Biochemist: The target is a C2H2-type domain-containing protein from Clonostachys, possibly just one domain of it: MGPPTHRSARQIHRQHQKPLQHKKPPARPQKRAKETPYFAVFEPFQIIYCQSCKDLVPTSSIAIGIHLQGPCYSMPPGPKLDKAALQARALLTTTEDDRNMIRRRGELNKLAAGADMILPEVSWLRPAVNGYFCLLCGQPRRNRVVLREHMRRVHDGENDMWGTTLVQSFRNAGADWLTFRVRRRG

The starting design is a 68-residue minibinder: MPLSPFLQYAARLLREAKELIEASKGNRFKRENYIYLYDFLKYEAFRYMRVKEGVEDEEEKRRIIFGD

The predicted pose of the binder on its target:
């Protein structure tokens, strides 16, 4: 059977005489792309990161556009940039509104605090270090000073209720933006 | 000296973010989000100036992007 079947005599006759037909979707589910040339998905958190600098990039239109135009890719504005940005947002089923980027960070931090969110060390990030986590909510941080500030702000004052854990981080804008617990593989 | 297209865009977005920060004084969540956006845009603009234009002096970077 040849690939194109648009011109068979039977098909032409049926087109003139038949009701509207709906194309069925493929029988097999299609996988969502996991990367573009510029970004890739980090599955456990459903975030994207830059393939060049490994920074986390929020999936808002402004953040993606600024990053593509910035020093990693220096992409000029225009149709190519617009296409690259759309492809980046299509990597995830949920994206951020430019007005909701802090809400998304809060959701990711809550996910990172979960007792079941301890990942194998990620080989392509900066090496895991001894970090800390809040015993009251589970939030991990690389730096104890940063953790104490979290506890002062969120738990209404300083608190010595912290433990130790291995952590890795994604950076954004020069700071550790998403920190998560890891275990060494051996 | 004319700004690159990227720095012109970033400068515009920074002004808009500052206006959003001021307009959101009654909503801590919105205000925090716009402060983050402002800091993110400033960081990326300063990084661009350092990496692509060789400008490392903090005062000069502020003059370029903010106009004074």
């Amino acid at each position: 059977m040849g690939p194109p079947t648009h011109r068979s005599a039977r098909q032409i006759h049926r087109q003139h005489q038949k009701p509207l037909q709906h194309k069925k979707p493929p029988a097999r589910p299609q996988k969502r792309a996991k990367e573009t040339p510029y970004f890739a998905v980090f599955e456990p958190f459903q975030i994207i990161y830059c393939q060049s600098c490994k920074d986390l990039v929020p999936t808002s239109s402004i953040a993606i556009g600024i990053h593509l135009q910035g020093p990693c890719y220096s992409m000029p504005p225009g149709p190519k940039l617009d296409k690259a940005a759309l492809q980046a947002r299509a990597l995830l089923t949920t994206t951020e509104d430019d007005r909701n980027m802090i809400r998304r960070r809060g959701e990711l931090n809550k996910l990172a605090a979960g007792a079941d969110m301890i990942l194998p060390e990620v080989s392509w990030l900066r090496p895991a270090v001894n970090g800390y986590f809040c015993l009251l909510c589970g939030q991990p941080r690389r730096n104890r000073v940063v953790l104490r500030e979290h506890m002062r702000r969120v738990h209404d004052g300083e608190n010595d209720m912290w433990g130790t854990t291995l952590v890795q981080s994604f950076r954004n804008a020069g700071a550790d933006w998403l920190t998560f617990r890891v275990r060494r593989r051996g | 000296m004319p700004l690159s297209p990227f720095l012109q865009y970033a400068a515009r977005l920074l002004r808009e973010a500052k206006e959003l920060i001021e307009a959101s004084k009654g909503n801590r969540f919105k205000r925090e989000n716009y402060i983050y956006l402002y800091d993110f845009l400033k960081y990326e603009a300063f990084r661009y100036m350092r990496v692509k234009e060789g400008v490392e002096d903090e005062e000069e970077k502020r003059r370029i992007i903010f106009g004074d």

How does it sit?

Structural biologist: Every structure and every gain, loss or tie here is a computational estimate, not a measurement. Two binder helices make the contacts. Phe6, Tyr9 and Leu13 on the first, and Phe40, Leu41 and Glu44 on the second, surround the target's Ile66. The second also reaches target Met101 and Ile102 at one end and Pro71 at the other. This design is our initial reference.

Biochemist: What happens when the binder takes F6L/Y9K?

Structural biologist: Both rings lie against target Ile66 and Gln69, and Phe6 also meets Gly70. Predicted binding is about the same, so the reference stays. Leu6 keeps Ile66 and Gln69, and Lys9 keeps Ile66. Aliphatic carbons may cover this patch adequately.

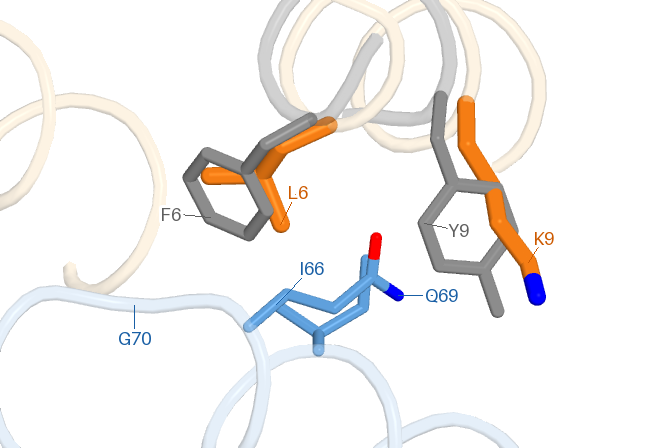
F6L/Y9K beside target Ile66, Gln69 and Gly70, with old side chains gray, new ones orange and target residues blue. Throughout, dashed lines are the polar contacts of just the one model drawn; the text counts only contacts that most of the models share.

Biochemist: And E32Q/E44Q?

Structural biologist: Glu32 grazes target Ile102, and Glu44 rests on Ile66. This candidate is predicted to bind more weakly and is dropped. The glutamines keep those contacts, but binder residues 33, 34 and 36 lose packing around target Arg99 and Ile102. Removing negative charge may hurt against this basic target, though neither substitution is isolated.

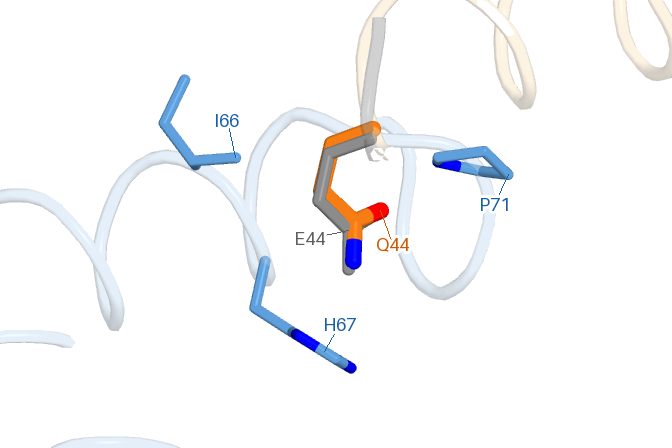
E44Q with target Ile66, His67 and Pro71.

Biochemist: What about Y36M?

Structural biologist: Tyr36 packs against target Met101, Ile102 and Trp177 and hydrogen-bonds to Asn172. With methionine, the design is predicted to bind more weakly, so tyrosine stays. Met36 keeps the packing, loses the hydrogen bond and meets target Arg105. A long nonpolar chain may be a poor neighbor for that charge.

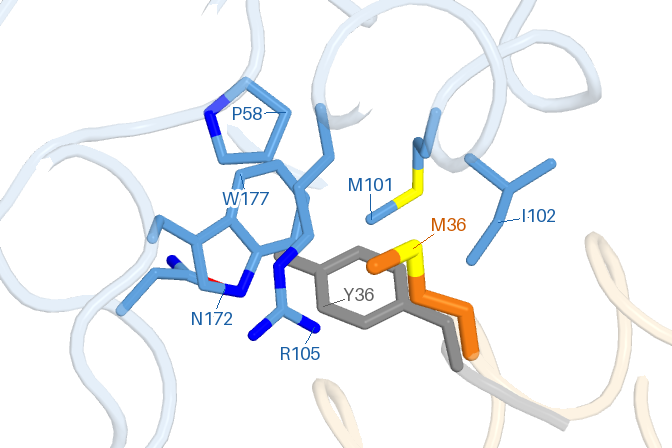
Y36M among target Met101, Ile102, Arg105, Asn172 and Trp177.

Biochemist: How does A10I/Y43L fare?

Structural biologist: Ala10 has no lasting target contact, while Tyr43 covers target Ala173 and Gly174. The pair is predicted to bind more weakly and is set aside. Ile10 reaches target Ile66, but Leu43 only brushes the loop, and binder Tyr36 loses its hydrogen bond. A flat ring may suit those small loop residues better, although either substitution could be responsible.

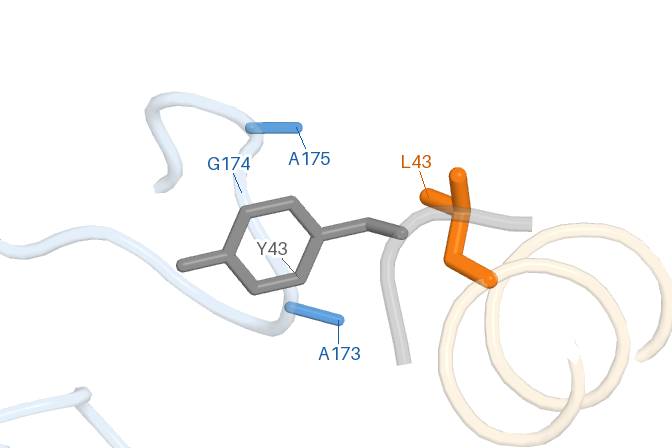
Y43L beside target Ala173, Gly174 and Ala175.

Biochemist: And R47Y?

Structural biologist: Arg47 leans on target Pro71. The candidate is predicted to bind more weakly, so we keep arginine. Tyr47 still meets Pro71, and binder Phe40 and Glu44 even gain contacts, which leaves the decline unexplained.

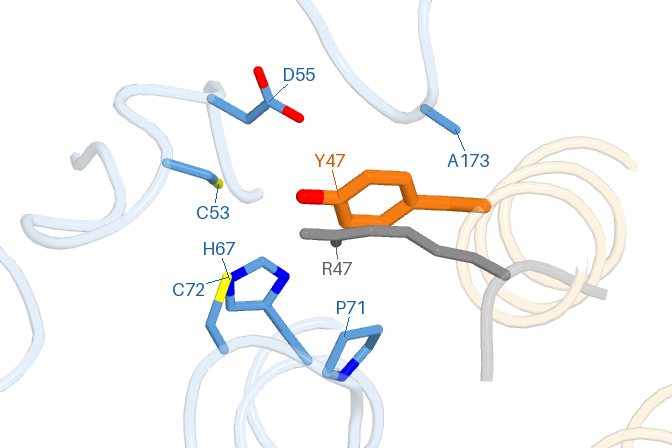
R47Y with target Asp55, His67, Pro71 and Cys72.

Biochemist: What does R28P/K30L do?

Structural biologist: Both sit early in the second helix, without steady target contact. This candidate is predicted to bind more tightly and becomes the reference. The new residues make no steady contact either, but binder Tyr36 and Phe40 gain target Pro58, and Glu44 hydrogen-bonds to target His67. Proline might stabilize the start of the helix, or shedding positive charge might help; the two substitutions cannot be separated.

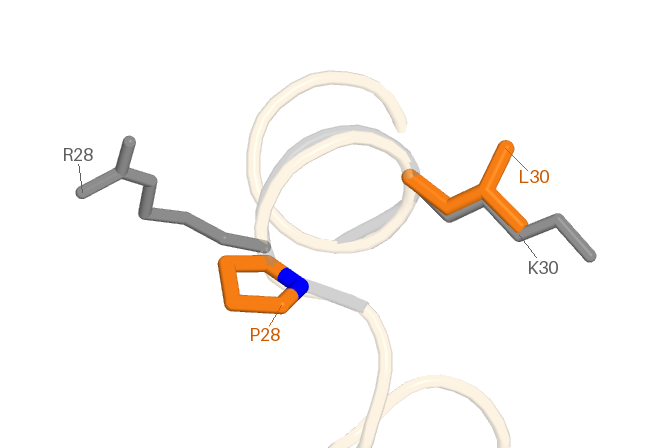
R28P/K30L with the binders superimposed and no target residue near enough to draw.

Biochemist: What about Y36E?

Structural biologist: Tyr36 now contacts target Pro58, Met101 and Trp177 and hydrogen-bonds to Asn172. The glutamate version is predicted to bind more tightly, making it the new reference. The pose shifts, and Glu36 forms a salt bridge with target Arg105, hydrogen-bonds to Trp177 and packs against Met101 and Ile102. A carboxylate plausibly suits this site, though removing the bulky ring may also help.

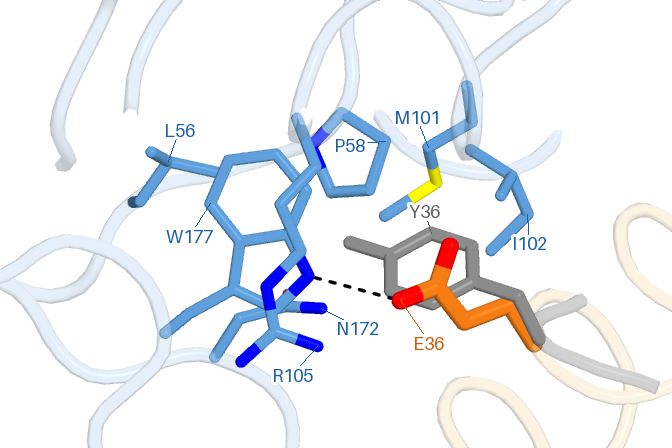
Y36E among target Met101, Ile102, Arg105, Asn172 and Trp177.

Biochemist: And E16D/E36A?

Structural biologist: Glu16 has no persistent target contact, and Glu36 makes the interactions just described. Predicted binding is essentially unchanged, and the reference stands. Asp16 remains free, Ala36 touches only target Ile102, and binder Asn33 and Tyr48 gain packing. The salt bridge therefore looks dispensable, perhaps because a small residue lets its neighbors settle closer.

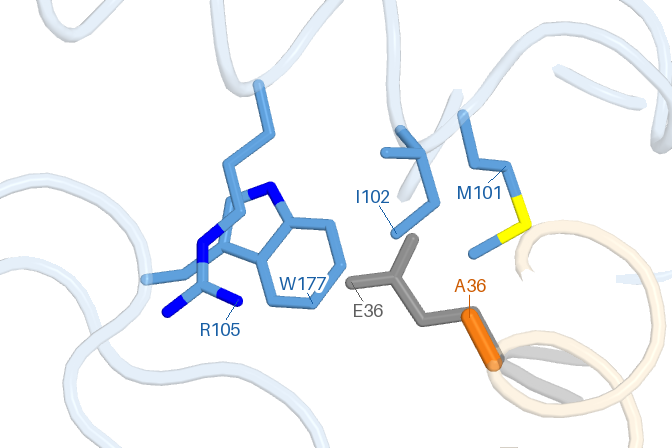
E36A with target Met101, Ile102, Arg105 and Trp177.

Biochemist: How about L41F/V51I?

Structural biologist: Leu41 touches target Ile66, and Val51 touches Pro71. The candidate is predicted to bind more tightly, and both substitutions enter the reference. Phe41 spans target Ile62 and Ile66, while Ile51 stays on Pro71. Binder Tyr9 also gains Ile66, and Leu37 gains target Pro58. Larger hydrophobic side chains probably fill the interface better, though neither can take sole credit.

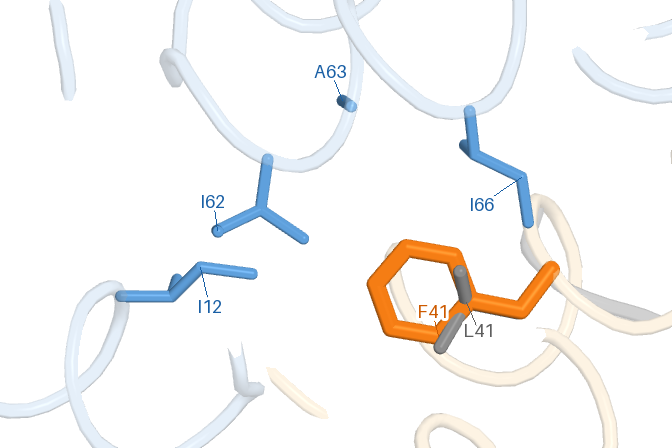
L41F with target Ile12, Ile62, Ala63 and Ile66.

Biochemist: What follows from E16R/Y34M?

Structural biologist: In the current reference, Glu16 lies against target Ser8 and Ala9, hydrogen-bonding to the Ala9 backbone. Tyr34 packs against and hydrogen-bonds to target His13. Predicted binding holds about level, so nothing is adopted. Neither new residue keeps a steady contact, suggesting that these interactions add little.

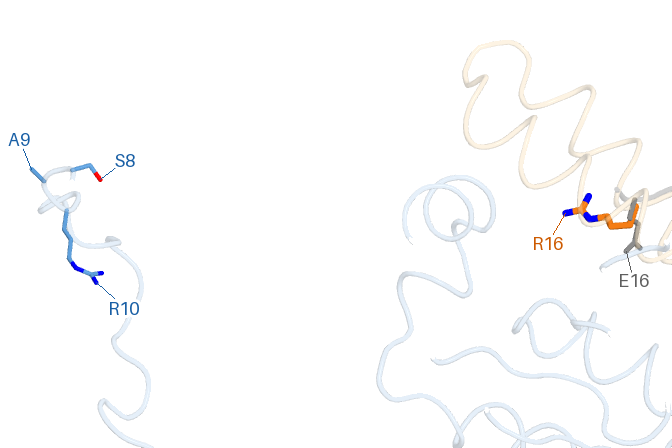
E16R beside target Ser8, Ala9 and Arg10.

Biochemist: And D39N/Y48F?

Structural biologist: Asp39 skims target Ala173, and Tyr48 packs against Pro71. This pair is predicted to bind far more weakly and is discarded. Asn39 still skims Ala173, but Phe48 only grazes target residues 69 to 71, and binder Leu13, Leu37 and Phe40 each lose some packing. The missing charge or the missing hydroxyl could be what loosens the fit.

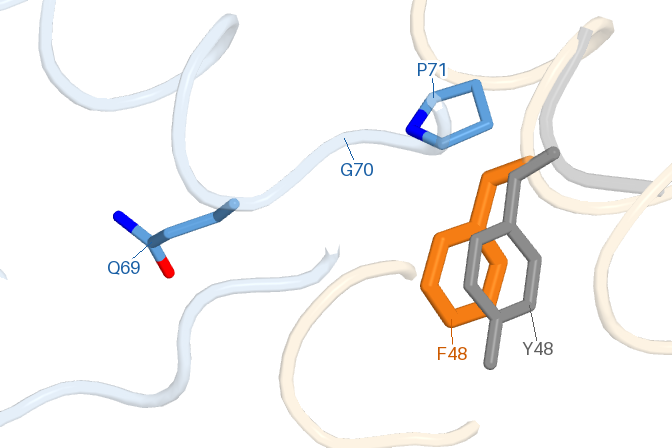
Y48F beside target Gln69, Gly70 and Pro71.

Biochemist: What about F6Y?

Structural biologist: Phe6 sits on target Ile66, Gln69 and Gly70. With tyrosine it is predicted to bind far more weakly, so Phe6 stays. The pose shifts, Tyr6 merely brushes target Ala173, and contacts with Met101 and Ile102 are lost. Since leucine was tolerated alongside Y9K, the site may accept nonpolar groups but not an added hydroxyl.

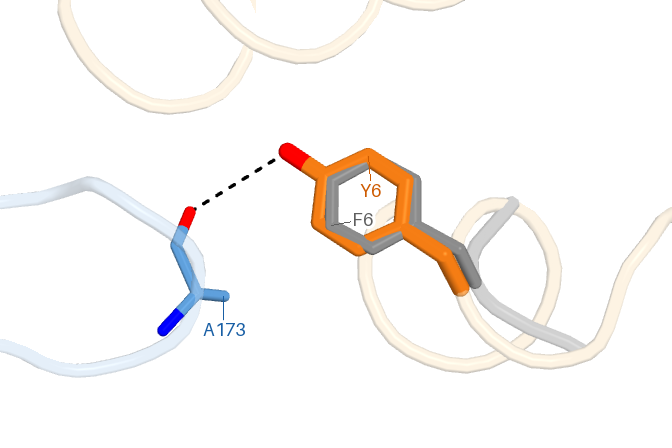
F6Y with the binders superimposed and target Ala173 drawn.

Biochemist: And E36R?

Structural biologist: Glu36 pairs with target Arg105 and contacts Met101, Ile102 and Trp177. The candidate is predicted to bind far more weakly and is not kept. Arg36 puts positive charge beside Arg105, the pose moves, and binder Leu37 and Phe40 lose packing. Repulsion is the likely cause, which fits alanine being tolerated here.

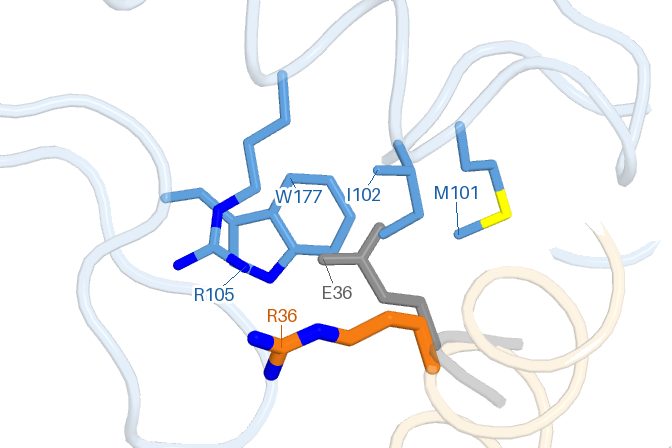
E36R with target Met101, Ile102, Arg105 and Trp177.

Biochemist: What does Y43V do?

Structural biologist: Tyr43 lies over target Ala173 and Gly174. The valine version is predicted to bind far more weakly, leaving the reference in place. Val43 makes no steady contact, and the shifted binder loses contacts with target Met101 and Ile102. As with leucine, the side chain seems too short to cover the loop, and valine is also less favorable in a helix.

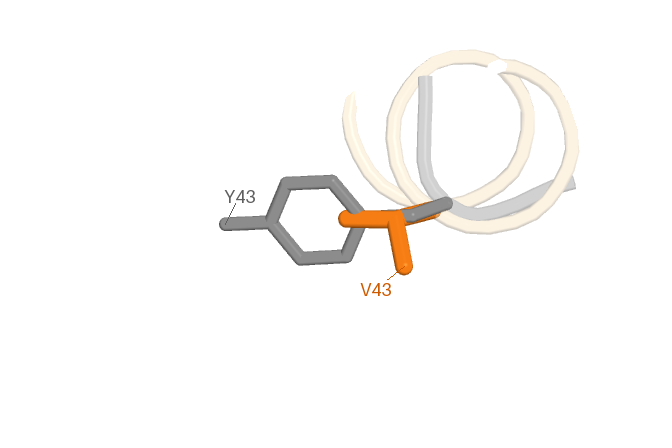
Y43V with the binders superimposed and no target residue near enough to draw.

Biochemist: How does E16L/E19Q fare?

Structural biologist: Glu16 contacts target Ser8 and Ala9, and Glu19 forms a salt bridge with target Arg10. This candidate is predicted to bind far more weakly and is dropped. No reliable pose emerges, so new contacts cannot be read. Arginine was tolerated at 16, so suspicion falls on the lost salt bridge or on leucine itself.

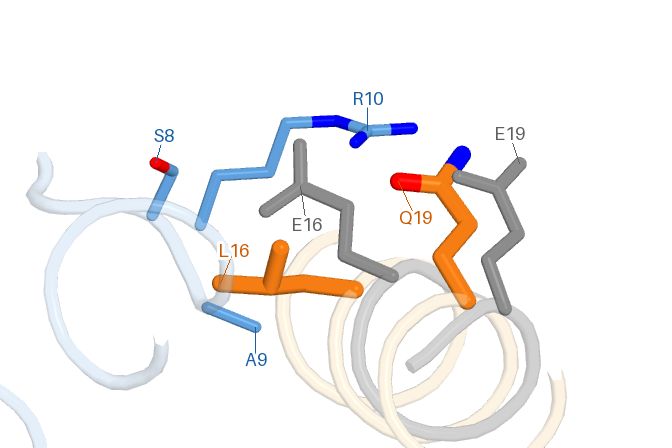
E16L/E19Q overlaid on the reference pose beside target Ser8, Ala9 and Arg10.

Biochemist: And L30D?

Structural biologist: Leu30 only grazes target His13. With aspartate, the design is predicted to bind far more weakly, so leucine stays. The binder adopts a different pose, with Asp30 forming a salt bridge to target Lys110. That bridge apparently cannot make up for the original fit, and the old contact is too slight to explain the move.

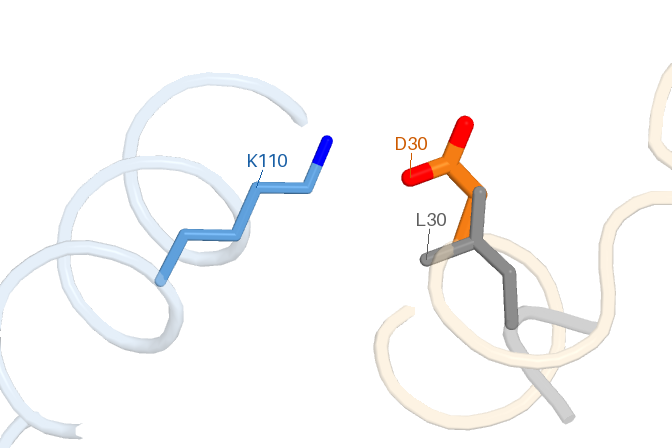
L30D with the binders superimposed and target Lys110 drawn.

Biochemist: What about L37K/E44R?

Structural biologist: Leu37 nestles among target Ile12, Pro58 and Met101. Glu44 packs against Ile66 and His67 and hydrogen-bonds to the latter. The pair is predicted to bind far more weakly and is not adopted. No pose is trustworthy enough to show contacts. Burying lysine in a hydrophobic site and reversing the charge at 44 could each be costly.

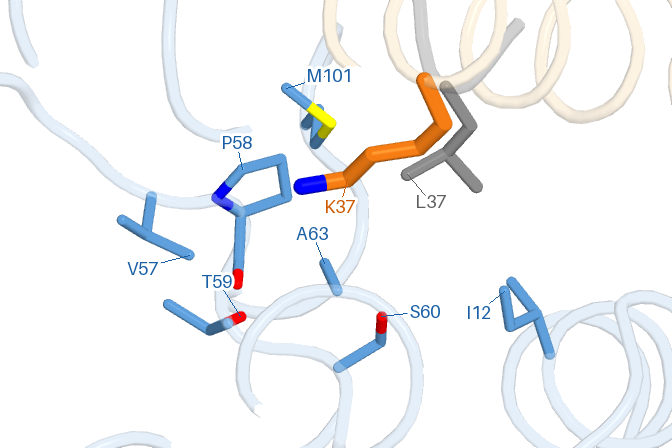
L37K overlaid on the reference pose among target Ile12, Val57, Pro58 and Met101.

Biochemist: Which design comes out best overall?

Structural biologist: The one carrying R28P/K30L/Y36E/L41F/V51I: MPLSPFLQYAARLLREAKELIEASKGNPFLRENYIELYDFFKYEAFRYMRIKEGVEDEEEKRRIIFGD

It is predicted to bind far more tightly than the starting design, and its interface is modelled with confidence.

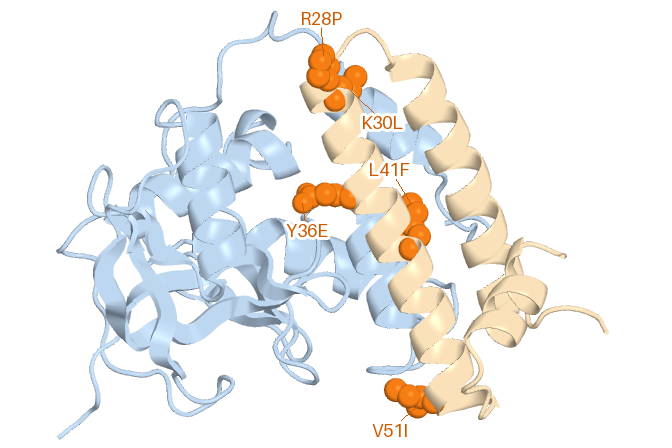
The final complex, with the target pale blue, the binder pale orange and side chains that differ from the start as orange spheres.

Biochemist: So what does this target want from a binder?

Structural biologist: The predictions favor a hydrophobic center, with binder Phe6, Leu13, Leu37, Phe40 and Phe41 covering the target surface around Pro58, Ile62 and Ile66. Around it, they favor Tyr43 over target Ala173 and Gly174, and Arg47, Tyr48 and Ile51 around target Pro71. Binder position 36 suits glutamate beside target Arg105, with alanine apparently tolerated, and Pro28 with Leu30 seems to help indirectly. The acids at 19, 39 and 44 look worth keeping, though each was changed only as part of a pair. The predictions argue against tyrosine at 6 or 47, aspartate at 30, methionine or arginine at 36, shorter aliphatic side chains at 43, and positive charges at 37 and 44 together.